Student: The target is an EF-hand domain-containing protein from Protostomia, with this sequence: MFALAVSTHFRLIFTIDMGSNASLVPQQEDLQTICQQTGFTAKEVQRLYSRFKILDKNNCEFLTRENLLCISEVNINPLGKRLIDVIMEDYGENNKIDFQQFIFLLAKFRRAKFKSSVTEFNTRNSKLRFLFDMYDRNHDMKIDRNELLEVLKMMIGGNVHDDQIEMIADHTINELDKDGDKSITFEEFCKTLDRIDADDKMSMKFLS

The starting minibinder is: NRIERIKKLWKKVAKLIIKAVENGDGSDKLKNILKAMEMMVVLSFIFFLIDDDEVDEELDEAEELIDDLLDKID

This is the structural model for those sequences.
């Protein structure tokens, strides 16, 4: 059943590539390439595809903001909307995310229990880059005061006076900004988290 | 009831951030705020994927960590 579903998906890709010299090589290469790049096994890919199909309520072969907003556990998270923005804008295309984009995103959170489990996707820098992107709306590789303030207001707005939140943002920038431009670089951000085990804290622990 | 556990968890994280701000030098307390933000993001992302039973185990771990941090601030 799962093998047929995966075959049907790759059959569409194969149909589009009818001009190629090899009848089945694009489908085999696509699956093999996904597993090699991400480190997921074929069974894990099938499980993630099943989850993707559950989220794809309209059966369109892509996920929308509305599909992700239907997950109640994400909606009650004060950063849930920002997370969805990052996913759609940075990892999707045209406010849609297809299965390949979905699985490449999830590869960042695949556990790197052993050295052989590390790919280009689940490195420490890749995980910390995702967290940095939660702040860096304009993708200028820096977190400015307004970007930091927006995230803090989402997290604790309404529980703390705005002037206190502004003092926190200013203090944070003053502590972390080594070059005096009143922003936090990715390098400075990573130094703040240098004692945190990102693989332990930012990995799915049970996908098998 | 998972939703209520998650709501309580986020309230505790907000409380942790607020206490970190109130209790002294904002510099060291801000590192706790960044850690709590990291947890909010990761847990929300895991909720895209997880089977129901395994979510409860992740919630147990997160609740324990946040409760420990709240005790240390007091």
């Amino acid at each position: 059943m799962f093998a047929l579903a995966v075959s049907t998906h790759f059959r569409l890709i194969f149909t589009i590539d009818m001009g190629s010299n090899a009848s089945l090589v694009p489908q085999q290469e696509d699956l093999q390439t996904i597993c090699q790049q991400t480190g997921f096994t074929a069974k894990e890919v099938q499980r993630l595809y099943s989850r993707f199909k559950i989220l794809d309520k309209n059966n369109c072969e892509f996920l929308t903001r509305e599909n992700l907003l239907c997950i109640s556990e994400v909606n009650i998270n004060p950063l849930g909307k920002r997370l969805i923005d990052v996913i759609m804008e940075d990892y999707g295309e045209n406010n849609k995310i297809d299965f390949q984009q979905f699985i490449f995103l999830l590869a960042k959170f695949r556990r790197a229990k052993f050295k052989s489990s590390v790919t280009e996707f689940n490195t420490r820098n890749s995980k910390l880059r995702f967290l940095f992107d939660m702040y860096d709306r304009n993708h200028d590789m820096k977190i400015d005061r307004n970007e930091l303030l927006e995230v803090l207001k989402m997290m604790i707005g309404g529980n703390v006076h705005d002037d206190q939140i502004e003092m926190i943002a200013d203090h944070t920038i003053n502590e972390l900004d080594k070059d005096g431009d009143k922003s936090i670089t990715f390098e400075e951000f990573c130094k703040t988290l240098d004692r945190i085990d990102a693989d332990d804290k930012m990995s799915m622990k049970f996908l098998s | 009831n998972r939703i209520e556990r998650i709501k309580k968890l986020w309230k505790k994280v907000a409380k942790l951030i607020i206490k970190a701000v109130e209790n002294g030098d904002g510099s060291d307390k801000l590192k706790n705020i960044l850690k709590a933000m990291e947890m909010m993001v990761v847990l929300s992302f895991i909720f895209f994927l997880i089977d129901d039973d395994e979510v409860d185990e992740e919630l147990d771990e997160a609740e324990e960590l946040i409760d420990d941090l709240l005790d240390k601030i007091d």

Tutor: All structures and binding effects here are computational predictions, with no experimental measurements behind them.

Student: What happens with Glu38Asp and Phe45Leu in the binder's second helix?

Tutor: Glu38 touches the target's Leu131 and Met202, while Phe45 sits against its Ile87, Leu105, Leu106 and Phe109. The candidate ranks about level with the start, which remains the running best. Asp38 keeps Leu131, and Leu45 meets the target's Leu83 instead, so a smaller hydrophobic side chain may suffice here.

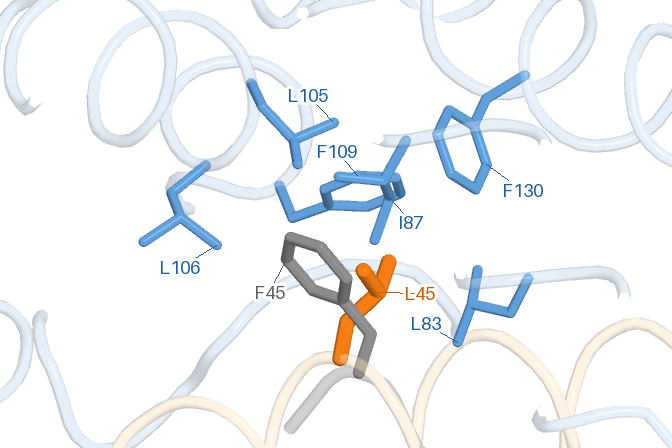
Phe45Leu near the target's Leu83, Ile87 and Phe109, with the old side chain gray, the new one orange and target residues blue. Dashes in these pictures mark polar contacts in a single prediction; the text goes by what most predictions agree on, which may be fewer bonds.

Student: What about Ile6Ser with Phe45Asp?

Tutor: Ile6, in the first helix, touches the target's Glu73 and Ile76, and Phe45 occupies that hydrophobic patch. Computed binding goes down sharply, and no reliable pose emerges. Burying a carboxylate is probably costly, though losing Ile6 may contribute.

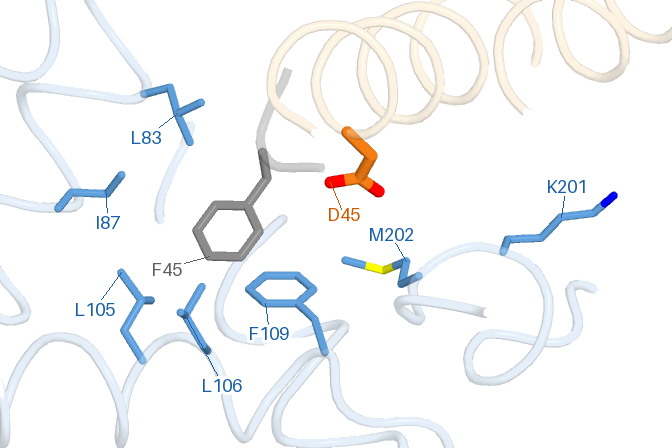
Phe45Asp laid onto the earlier design's pose, near the target's Ile87, Leu106 and Phe109.

Student: And Phe45Tyr with Glu61Ile?

Tutor: Besides altering the Phe45 ring, this replaces a third-helix salt bridge to the target's Lys205. It ranks worse. Tyr45 retains only the target's Leu106 and Phe109, and Ile61 finds no steady partner. The hydroxyl may suit the greasy patch poorly, but the mutations are not separated.

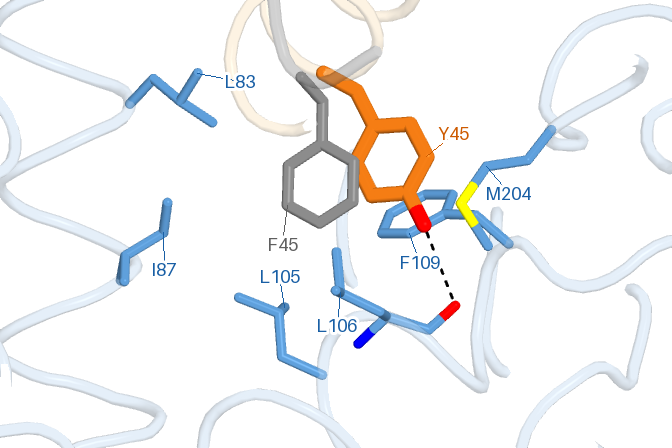
Phe45Tyr beside the target's Leu105, Leu106 and Phe109.

Student: How do Glu38Trp and Leu49Met fare?

Tutor: Glu38 lies against the target's Leu131 and Met202, and Leu49 against its Leu48, Leu106 and Met204. The pair is predicted to be tolerated, without displacing the start. Both keep those partners; Trp38 adds the target's Phe109 and Lys127, and Met49 its Leu207. Extra contact alone evidently guarantees no gain.

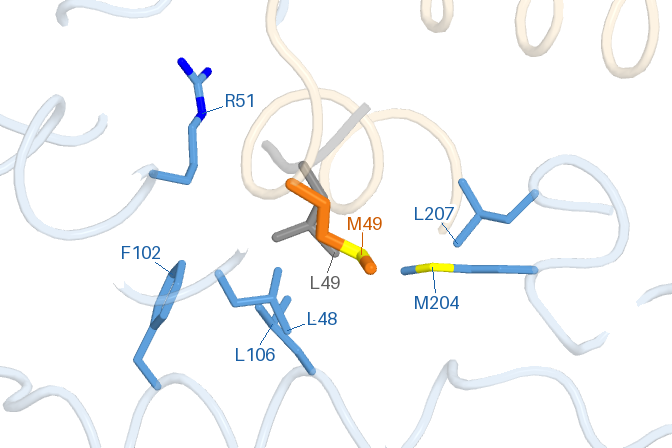
Leu49Met among the target's Leu48, Leu106, Met204 and Leu207.

Student: What does Ser44Lys do?

Tutor: Ser44, in the second helix, hydrogen-bonds to the target's Asn77. The candidate is inferior by the score. Lys44 makes no lasting contact and the pose shifts, suggesting that a long, charged side chain cannot replace the small hydroxyl.

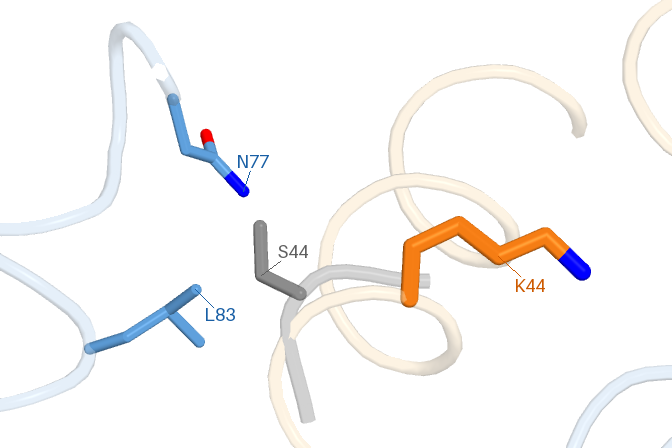
Ser44Lys near the target's Asn77 and Leu83.

Student: And Phe48Leu?

Tutor: Phe48 touches the target's Leu68, Ile71, Val74, Leu83 and Ile87, and its backbone hydrogen-bonds to the target's Arg51. Computed binding is essentially unchanged, so the start stays. Leu48 keeps only Leu68 and the backbone bond, so the ring's wider reach seems dispensable.

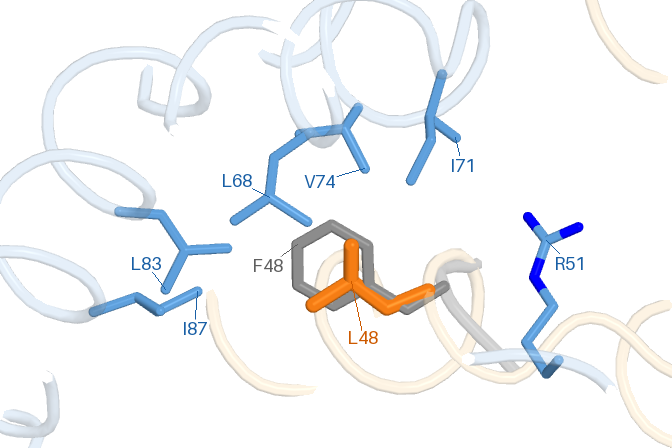
Phe48Leu with the target's Arg51, Leu68, Ile71 and Val74.

Student: What comes of Ile3Tyr with Met40Asp?

Tutor: Ile3 touches the target's Ser72, Glu73 and Ile76. Met40 rests on its Pro78, Leu79 and Met155, with a backbone hydrogen bond to its Asn77. The combination is predicted to be damaging. Tyr3 keeps only Ile76, Asp40 has no steady contact, and the pose moves. Putting charge on a nonpolar surface is a plausible cause, though Tyr3 may share the blame.

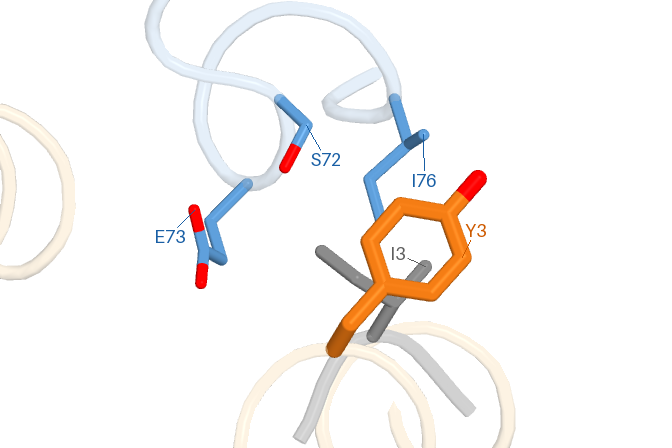
Ile3Tyr beside the target's Ser72, Glu73 and Ile76.

Student: What about Glu38Val alone?

Tutor: It replaces the glutamate touching the target's Leu131 and Met202. The ranking barely moves, leaving the start in place. Val38 meets the target's Lys201 and Met202, and the acid appears unnecessary.

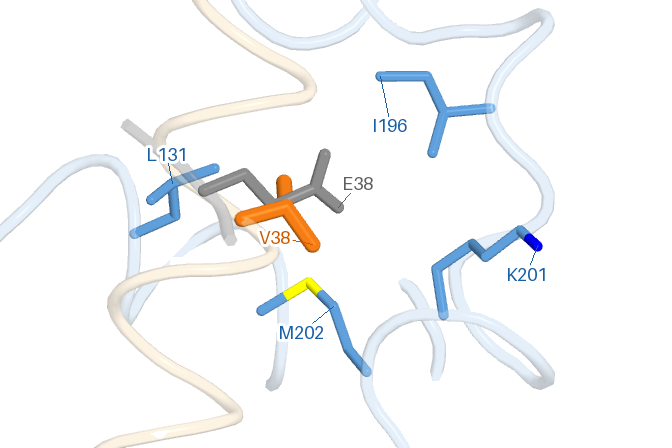
Glu38Val near the target's Leu131, Lys201 and Met202.

Student: How about Met37Thr with Val41Ile?

Tutor: Both sit in the second helix. Met37 touches the target's Leu79, Leu131, Met134, Tyr135, Val151 and Met155, and Val41 its Phe130, Leu131 and Met134. Computed binding goes up, making this the running best. Thr37 keeps Met134 and hydrogen-bonds to Tyr135, while Ile41 trades Leu131 for the target's Leu83 and Phe109. The new bond or fuller packing at 41 could be responsible; neither mutation appears alone.

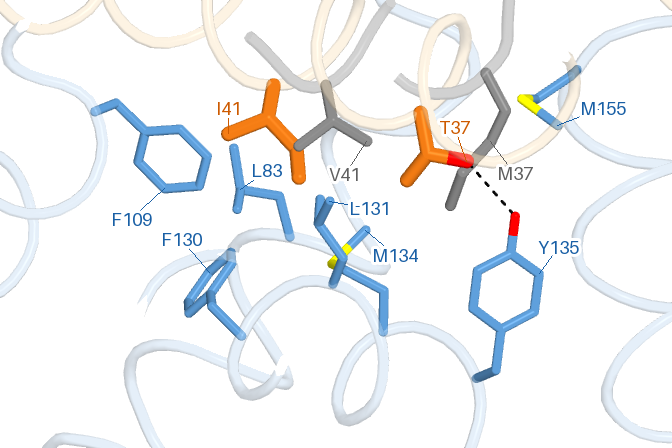
Met37Thr and Val41Ile with the target's Leu83, Phe130, Met134 and Tyr135.

Student: On that design, what does Leu16Glu do?

Tutor: Leu16, in the first helix, has no steady target contact. The candidate ranks worse. Glu16 has none either, so its contacts do not explain the drop; perhaps leucine supports the binder's own fold.

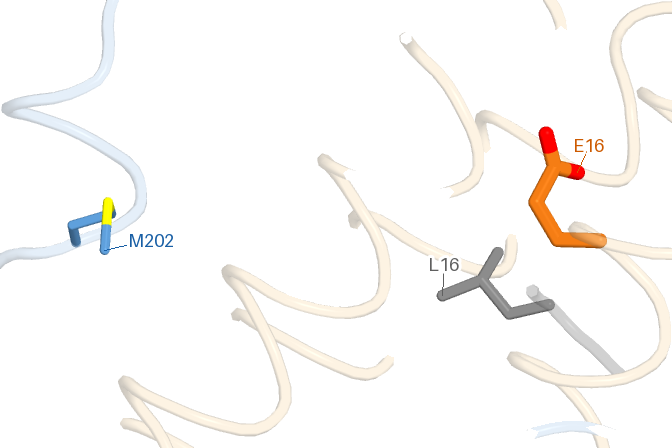
Leu16Glu with the target's Met202.

Student: And Trp10Phe?

Tutor: In the running best, this first-helix tryptophan lies against the target's Ile76, Asn77 and Pro78. The mutation is predicted to be advantageous and is carried forward. Phe10 touches the same residues, while the binder's Leu34 gains the target's Leu131 and other contacts come and go. The smaller ring may let the helices settle better, but the contacts give no clear explanation.

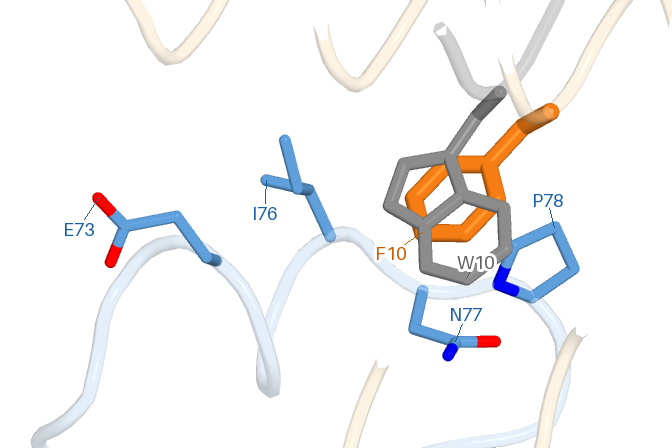
Trp10Phe against the target's Ile76, Asn77 and Pro78.

Student: What happens with Ile41Phe and Phe45Leu?

Tutor: Ile41 now touches the target's Leu83, Phe130 and Met134, and Phe45 its Leu83, Leu106, Phe109, Met204 and Phe206. This ranks far worse. Phe41 has no stable partner, and Leu45 keeps only Phe109 and Met204. Since Leu45 is tolerated in an earlier candidate, an oversized ring at 41 is the likelier cause, although the background differs.

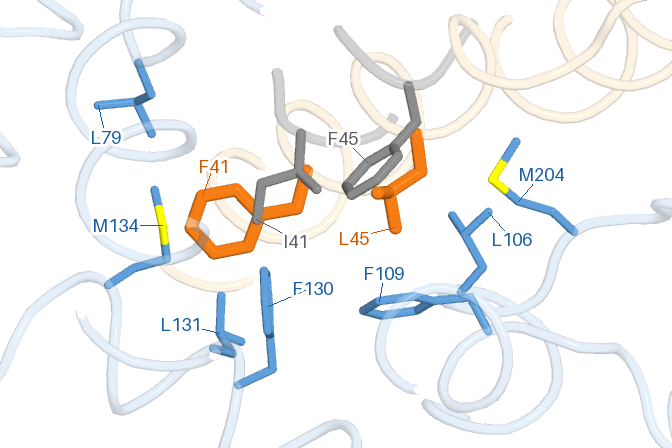
Ile41Phe and Phe45Leu near the target's Phe109, Phe130, Met134 and Met204.

Student: What about Arg2Asn?

Tutor: Arg2, at the start of the first helix, touches the target's Glu73. The score is much the same, and Arg2 stays. Asn2 loses that contact, which therefore seems to matter little.

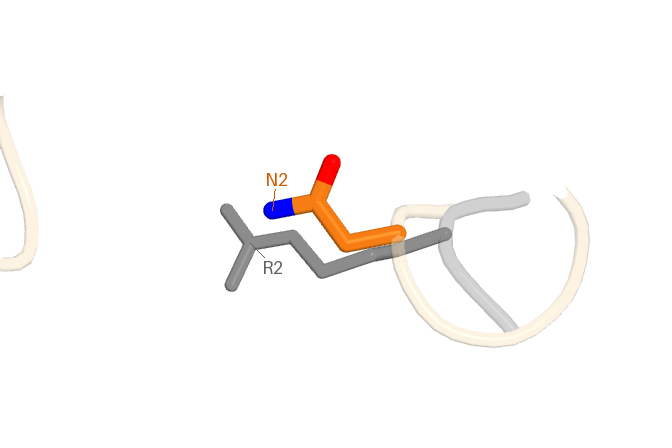
Arg2Asn, with the old binder laid onto the new pose and no target residue close enough to draw.

Student: And Glu38Trp with Phe45Arg?

Tutor: Glu38 now touches the target's Lys201 and Met202, hydrogen-bonding to the latter's backbone, and Phe45 fills its hydrophobic patch. Computed binding goes down steeply. Trp38 meets the target's Lys127, Leu131 and Met202, while Arg45 retains just its Phe109 and Met204. Trp38 is tolerated in an earlier pairing, so suspicion falls on the charge at 45.

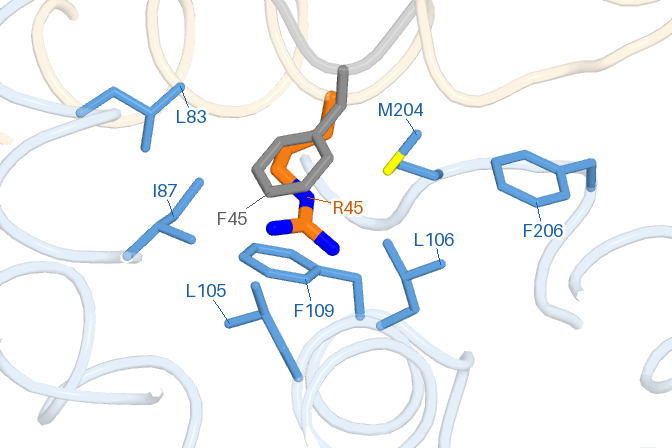
Phe45Arg near the target's Leu106, Phe109, Met204 and Phe206.

Student: What does Val42Arg do?

Tutor: Val42, in the second helix, only grazes the target's Met204 and Phe206. The candidate is superior by the score and becomes the running best. Arg42 lies along Met204 and hydrogen-bonds to the backbone of the target's Lys201 and Ser203. Its length probably brings its hydrogen-bond donors to carbonyls that valine cannot engage.

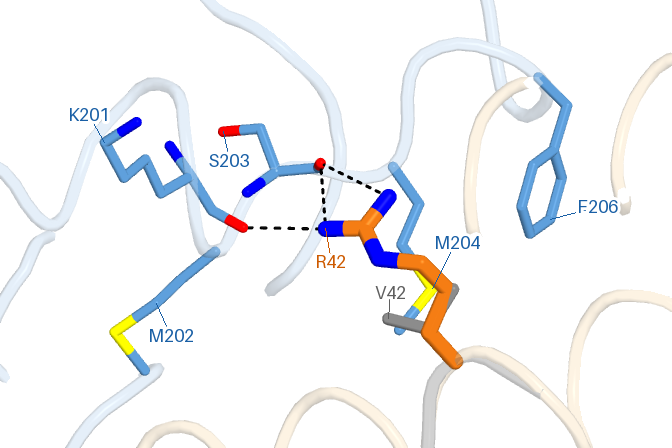
Val42Arg beside the target's Lys201, Ser203 and Met204.

Student: And Lys29Arg?

Tutor: Lys29, early in the second helix, just brushes the target's His171 and Thr172. The mutation is predicted to be neutral and is not kept. Arg29 forms a salt bridge with the target's Glu175, but competition from water may cancel the benefit.

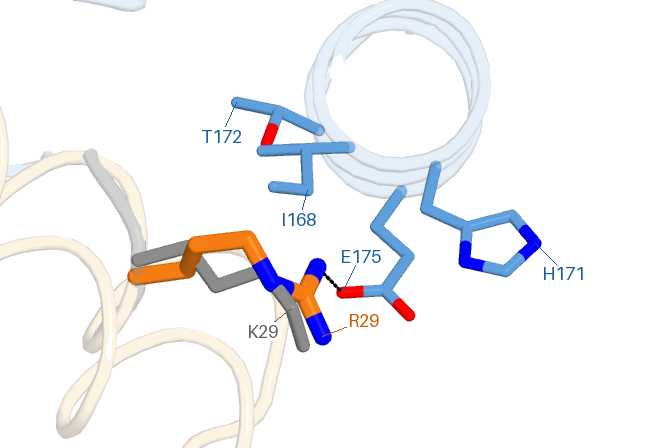
Lys29Arg near the target's His171, Thr172 and Glu175.

Student: How does Glu61Thr fare?

Tutor: Glu61 makes the salt bridge to the target's Lys205. Computed binding holds about steady, and the running best stands. Thr61 has no lasting contact, so the bridge looks expendable. That hints that Tyr45 drives the earlier loss alongside Ile61, though isoleucine could carry its own cost.

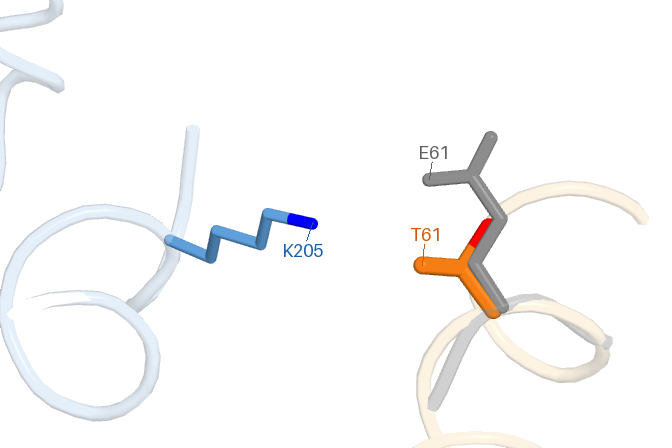
Glu61Thr with the target's Lys205.

Student: What about Glu38Lys?

Tutor: Glu38 now touches only the target's Met202. Reversing the charge ranks about the same, so glutamate stays. Lys38 contacts the target's Leu131, Lys201 and Met202, while the binder's Arg42 loses its hold on the target's Lys201 and Met204. Gains and losses may offset each other.

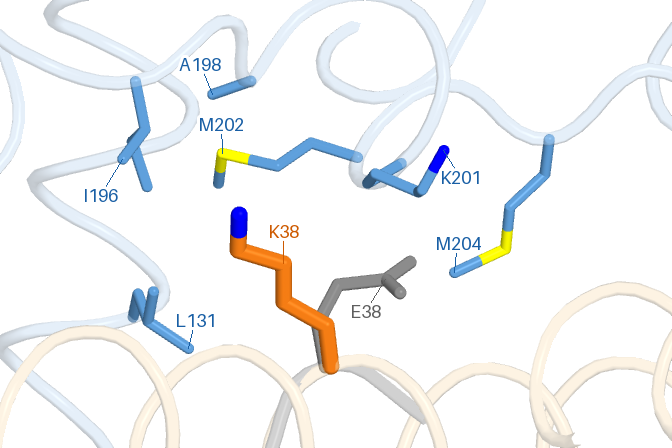
Glu38Lys near the target's Leu131, Lys201 and Met202.

Student: Which design is best overall?

Tutor: The one carrying Trp10Phe, Met37Thr, Val41Ile and Val42Arg. It ranks far better than the start, with a confidently predicted interface. Its sequence is: NRIERIKKLFKKVAKLIIKAVENGDGSDKLKNILKATEMMIRLSFIFFLIDDDEVDEELDEAEELIDDLLDKID

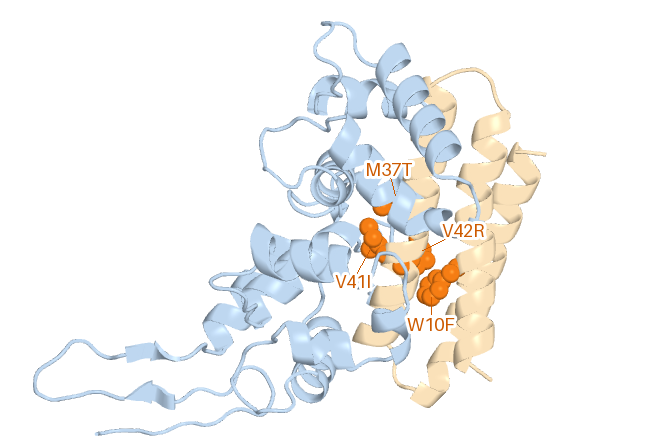
The whole final complex, with the target pale blue, the binder pale orange and side chains that differ from the start as orange spheres.

Student: What does this target want from a binder?

Tutor: The predictions favor a largely hydrophobic second helix with well-placed hydrogen bonds. On the binder, that means Ile41 against the target's Leu83, Phe130 and Met134, paired with Thr37 bonding to its Tyr135. They also favor Met40 over the target's Pro78 and Leu79, a small Ser44 at its Asn77, and Arg42 reaching the backbone of its Lys201 and Ser203. Binder positions 45, 48 and 49 suit nonpolar side chains, with some freedom in size. In the first helix, phenylalanine is preferred to tryptophan at 10, and Leu16 is worth keeping.

Binder position 38 accepts varied chemistry, and the charge pairings at 2, 29 and 61 add little. The predictions argue against lysine at 44 and glutamate at 16 and, from paired mutations only, against charge at 40 or 45, tyrosine at 45 and a bulky ring at 41.